Designing a minibinder against a YbbR family protein

The target is a YbbR family protein from Aquificaceae, possibly a single domain of it: MGLRCPRETQKMLKGLLTEDIPLKLIALTVGFSLWFVVNFGTRVPVTVEKPVEILHPQQGFSYHLSVKKVKIKLLLIERLMPEDVVEGVKAYVDVRGLSEGSYTLKVQVETPFKFLAFPESVHPEYVKVKISKAPPEGDR

The starting minibinder is: ESYEEMILRIARKVAEELEEEYGIVAEKIEFSEDGKFVKLLLRPKDGSEPPEKVYVPPNPSEEEFRRMLEVFVED

Predicted starting complex, target first:
Amino acid sequence: MGLRCPRETQKMLKGLLTEDIPLKLIALTVGFSLWFVVNFGTRVPVTVEKPVEILHPQQGFSYHLSVKKVKIKLLLIERLMPEDVVEGVKAYVDVRGLSEGSYTLKVQVETPFKFLAFPESVHPEYVKVKISKAPPEGDR
Amino acid sequence: ESYEEMILRIARKVAEELEEEYGIVAEKIEFSEDGKFVKLLLRPKDGSEPPEKVYVPPNPSEEEFRRMLEVFVED
């Protein structure tokens, strides 16, 4: 029944779509650019304090850190969920294969996504780790 | 000059600078047995504390090596 859509109506629809496509593309581009700048245009520095974790500890050794927590300066994208991203940030030192002694080790920072939370700096950058034979492993 | 000799030369230079700045003497500067660290015996110049044996990662950058060694003298 009825492809008697008036030619005037069909012509008007085609005219709107065809004549408006450049304008609609410009509006979408402007709108997306504004949206992108508002949501992703600024990174905000945030400093968090995280405990230093010991990675790859060996049995039979006790590890003592000169500092227990470090301050990590992160660059975050302002509109993201900073609490979830910040909680995923970890600071650690790798003690793999080290024997007794006092060592300088670099604090390493791990983040869940680097573009969401970029670690800019860690203070202190280096920490003293004293490695000793482990009396605490005794049952008593 | 081998890599090890270069690292030890840098360590001695940094140690001399730290002695002048902080009054800490570094002695017996050598590589550890596994070659992963530079071993030093640090003591205060005035003898206020006993010597401490310390291990610092080798680094061809004098600035980085200095910062790693300063961990033991700034406390």

All structures here are computed, so every effect on binding is a prediction rather than a measurement.

Round 1. As a variant of the starting design, P57N is predicted to be a weaker binder. The binder's P57 sits in a loop and rests against target T104. Asparagine is more polar and flexible, which may unsettle that loop, but the variant has no reliable docked structure to check. Proline stays.

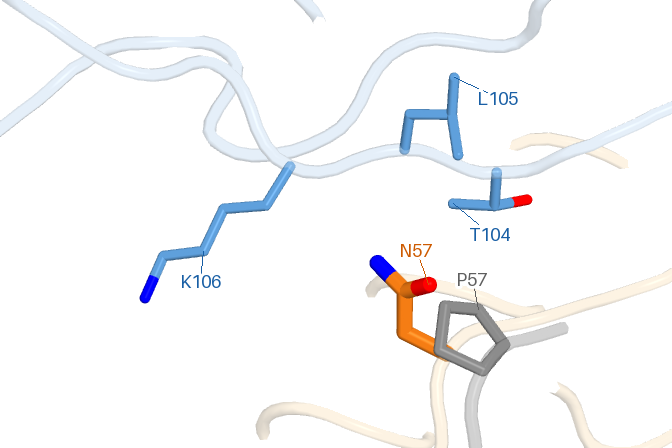
P57N near target T104, L105 and K106, with the old side chain gray, the new one orange and target residues blue. Dashes in these pictures mark polar contacts in a single prediction; the text goes by what most predictions agree on, which may be fewer bonds.

Round 2. Variant E64M/R67I shows no change in predicted affinity. In the binder's second helix, E64 hydrogen-bonds to target Y126 but lies near the like-charged target E125, with which R67 forms a salt bridge. M64 packs against Y126 instead, while I67 only grazes it. Losing a repulsion and an attraction together may even out, and neither swap is kept.

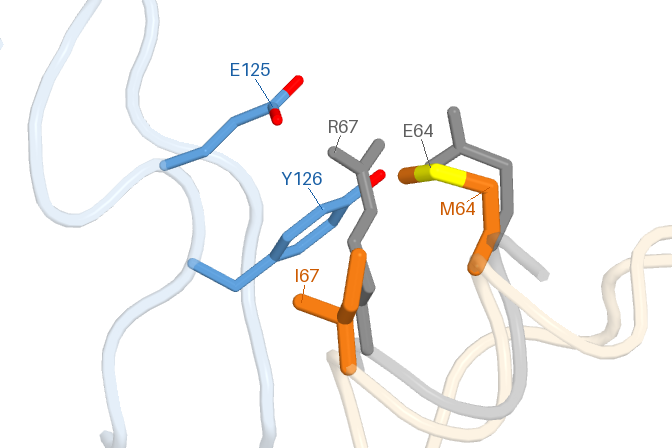
E64M/R67I beside target E125 and Y126.

Round 3. Modelled binding for Y55R/F72L seems stronger than for the starting design. Position 55, in the binder's third strand, keeps its backbone bonds to target S102 and T104 and still lies against Y103. In the second helix, F72 spans target S102, Y103, T104 and K128, whereas L72 touches only K128, and neighboring V71 now reaches target V127. These contacts do not clearly explain the gain, but the pair becomes the best design so far.

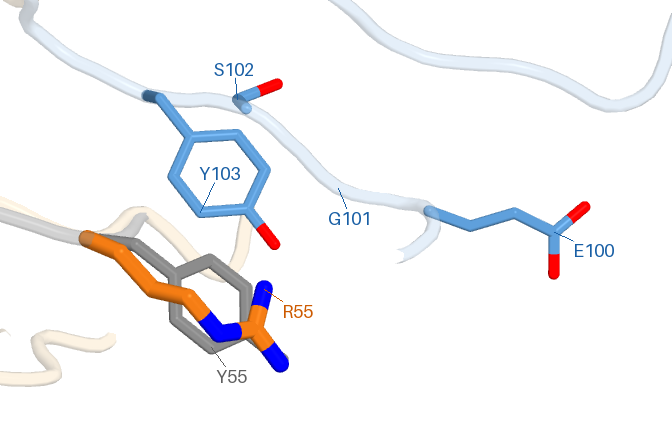
Y55R beside target E100, G101, S102 and Y103.

Round 4. If R55Y is made, binding is likely to be better. The restored tyrosine covers target G101 as well as Y103, binder K53 adds backbone pairing with target S102, and L72 also reaches S102. An aromatic ring seems to suit this strand edge. We keep it, leaving F72L as the only difference from the start, so the leucine accounts for the progress.

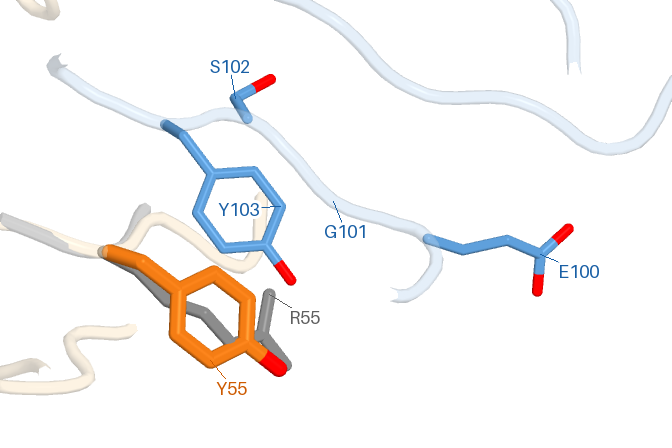
R55Y beside target E100, G101, S102 and Y103.

Round 5. Predicted binding after M68Y is the same. Like methionine, tyrosine at this second-helix position packs against target T104 and Y126 and keeps the backbone bond to T104. It adds a hydrogen bond to Y126 as binder E64 loses its own, perhaps an even trade. M68 remains.

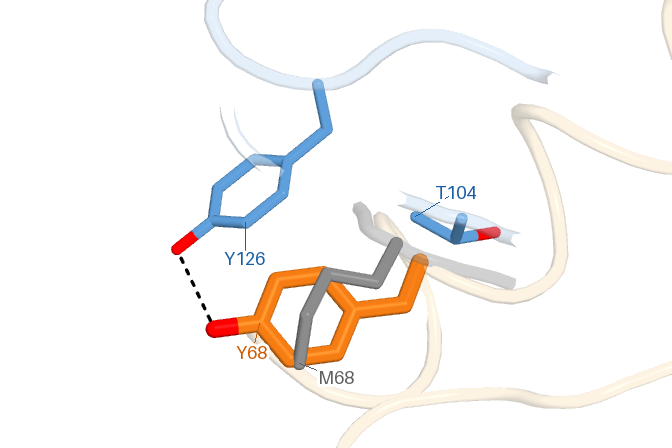
M68Y with target T104 and Y126.

Round 6. Compared with the best design so far, E52Y/V71A is predicted to be a much weaker binder. E52, in the binder's third strand, hydrogen-bonds to target S102 and pairs with K128, while V71 sits against target Y126, V127 and K128. The swaps remove a charge and shrink a hydrophobic side chain. With no dependable model of the complex, we cannot divide the blame, and both are dropped.

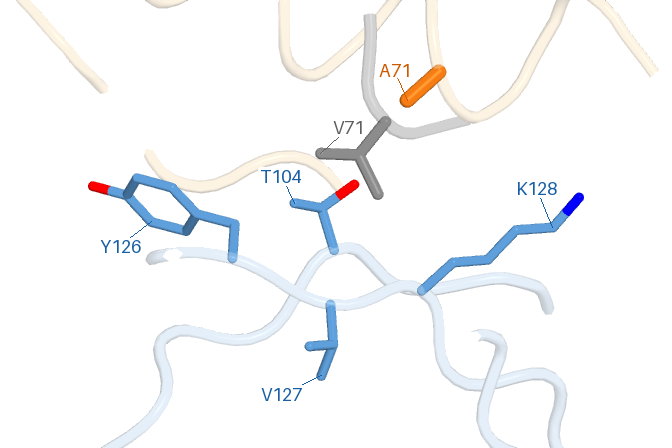
V71A near target T104, Y126, V127 and K128.

Round 7. Variant F37Y brings no change in computed affinity. Either ring, projecting from a binder loop, lies against target L98, Y103 and L105. The hydroxyl finds no new partner, so it appears tolerated but idle, and F37 stays.

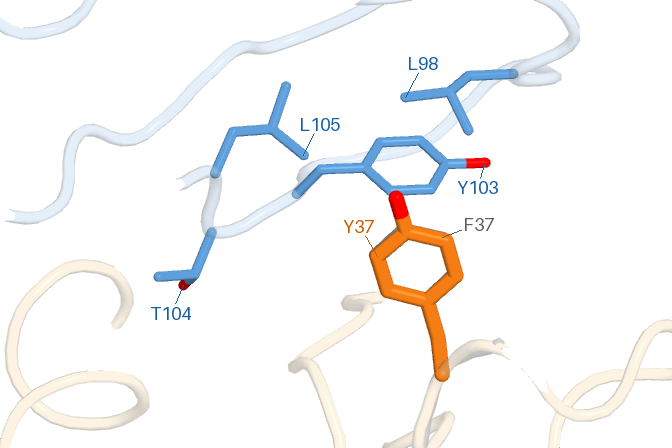
F37Y against target L98, Y103, T104 and L105.

Round 8. Predicted binding strength for R67F/V71W seems far lower than for the best design so far. The swaps remove the salt bridge to target E125 and put a bulky indole where valine meets target Y126, V127 and K128. No trustworthy pose emerges. Since the bridge was expendable in round 2, crowding at 71 is my suspicion, though it is not tested alone. Neither swap is kept.

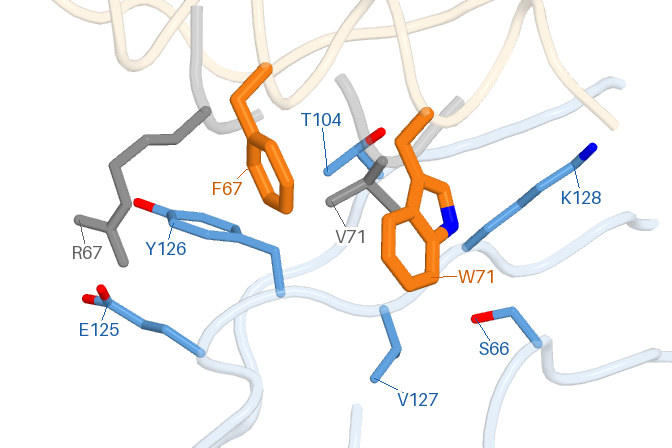
R67F/V71W near target T104, E125, Y126, V127 and K128.

Round 9. If E52S/M68W is made, binding is likely to be poorer. Serine gives up the glutamate's links to target S102 and K128. W68 retains methionine's contacts, but binder V71 loses its packing on target Y126 and E64 its hydrogen bond there, as though the larger ring displaces them. Either swap could be responsible, and both are discarded.

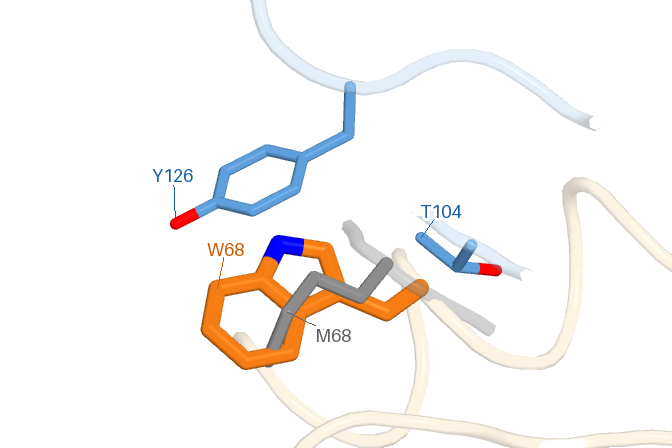
M68W with target T104 and Y126.

Round 10. Modelled binding after E64D/M68F is the same. The shorter D64 makes no lasting contact, shedding both the bond to target Y126 and the unfavorable approach to E125. F68 takes over methionine's packing on target T104 and Y126, and binder L72 reaches target Y103. The pair is accommodated but not adopted.

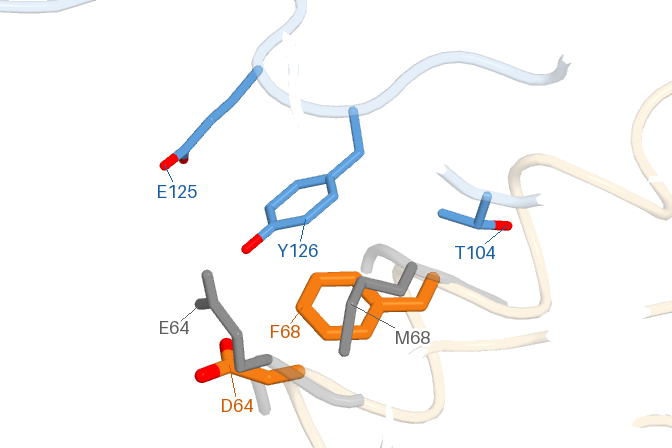
E64D/M68F beside target T104, E125 and Y126.

Round 11. Relative to the best design so far, F37L/E64D is expected to be a far weaker binder. L37 retains target Y103 but loses L98 and L105, and binder Y55 slips off target G101. D64 again makes no stable contact. Because E64D was tolerated in round 10, the likelier cause is leucine failing to cover this hydrophobic patch. Both swaps are rejected.

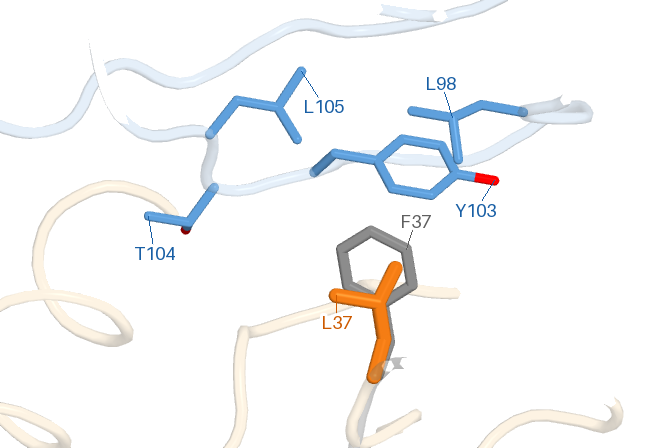
F37L near target L98, Y103, T104 and L105.

Round 12. Variant E52I/R67H gives no change in predicted affinity. I52 loses the links to target S102 and K128, and H67 trades the salt bridge with target E125 for packing on Y126. Neither charged pair looks essential here, although the new packing could mask a cost. We keep E52 and R67.

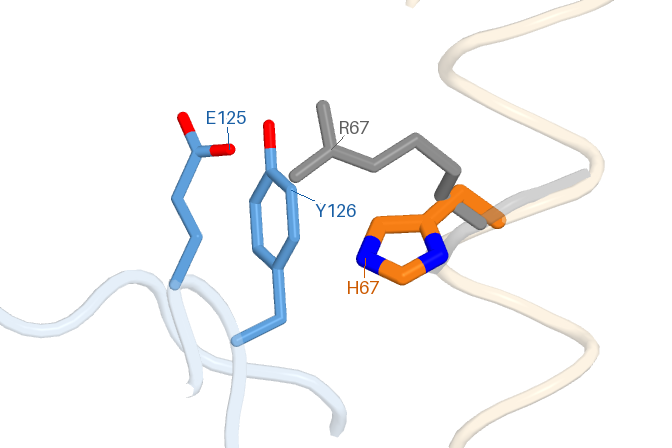
R67H beside target E125 and Y126.

Round 13. Computed binding strength for M68F/V71I seems higher than for the best design so far. F68 packs against target T104 and Y126, while I71 holds Y126 and K128 but no longer touches V127. Binder L72 gains target Y103, and E64 leaves E125 and Y126. M68F brought no gain alongside E64D, hinting that the slightly larger isoleucine helps fill this surface, but neither swap is isolated. Both are carried forward.

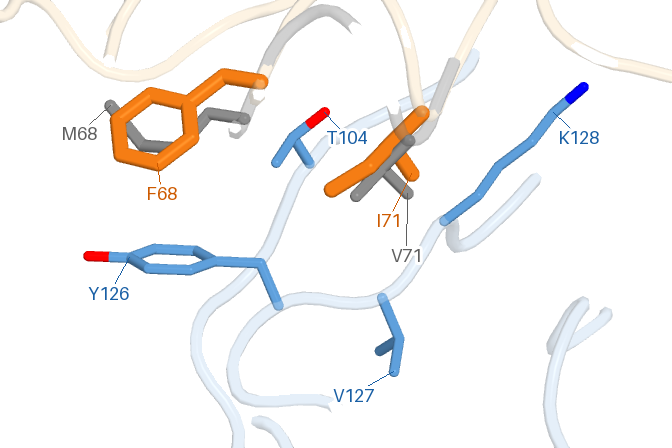
M68F/V71I against target T104, Y126, V127 and K128.

Round 14. If L72Y is made, binding is likely to be poorer. L72 now nestles against target S102, Y103, T104 and K128, with a backbone bond to K128. Tyrosine loses that bond and replaces the packing on Y103 and T104 with hydrogen bonds, while binder E52 regains its salt bridge to K128. As with the original phenylalanine, a ring seems to fit less well than leucine, which stays.

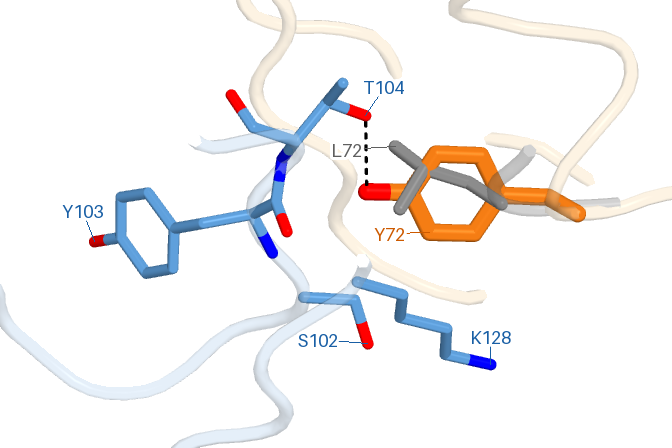
L72Y among target S102, Y103, T104 and K128.

Round 15. Predicted binding after F37Y/F68Q is weaker. Y37 preserves the contacts with target L98, Y103 and L105, and was neutral alone in round 7. That points toward Q68, which still touches target T104 and Y126 and even hydrogen-bonds to Y126, but offers less nonpolar surface. Both phenylalanines remain.

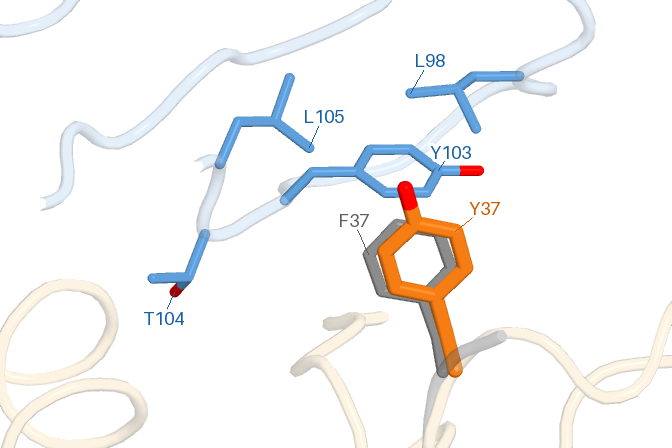
F37Y against target L98, Y103, T104 and L105.

Round 16. As a variant of the best design so far, E52Q/L72Y is predicted to be a much weaker binder. Y72 behaves as in round 14, and Q52 keeps the hydrogen bond to target S102 but cannot form the salt bridge to K128 seen there. That may explain the steeper loss, although round 12 suggests the charge matters only in some settings. Neither swap is kept.

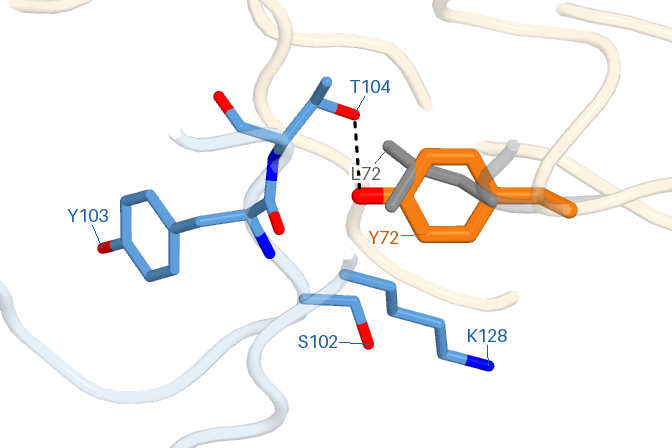
L72Y among target S102, Y103, T104 and K128.

The best design overall comes from round 13 and carries M68F/V71I/F72L. It is predicted to bind far better than the start, with a confidently modelled interface: ESYEEMILRIARKVAEELEEEYGIVAEKIEFSEDGKFVKLLLRPKDGSEPPEKVYVPPNPSEEEFRRFLEILVED

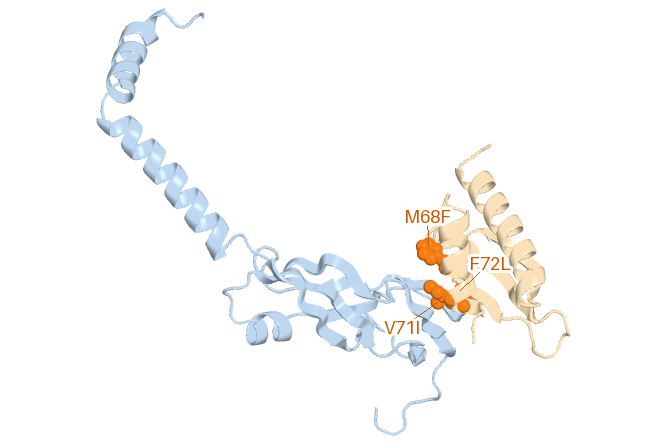
The final complex, with the target pale blue, the binder pale orange and side chains that differ from the start as orange spheres.

For this target, the predictions favor strand pairing flanked by well-fitted hydrophobic side chains. Binder K53 and Y55 pair through their backbones with target S102 and T104, with tyrosine preferred over arginine at 55 and proline over asparagine at 57. Position 37 wants an aromatic ring over target L98, Y103 and L105. On the helix, the favored set is phenylalanine at 68 against target T104 and Y126, isoleucine at 71 against Y126 and K128, and leucine at 72 against the stretch from S102 to T104 and K128.

Binder positions 64 and 67 appear permissive, while glutamate is the safest choice at 52. The models argue against rings at 72 and, less directly because those swaps came in pairs, against leucine at 37, glutamine or tryptophan at 68, and alanine or tryptophan at 71. Extra side-chain hydrogen bonds bring no predicted gain here, and a close nonpolar fit appears to matter more.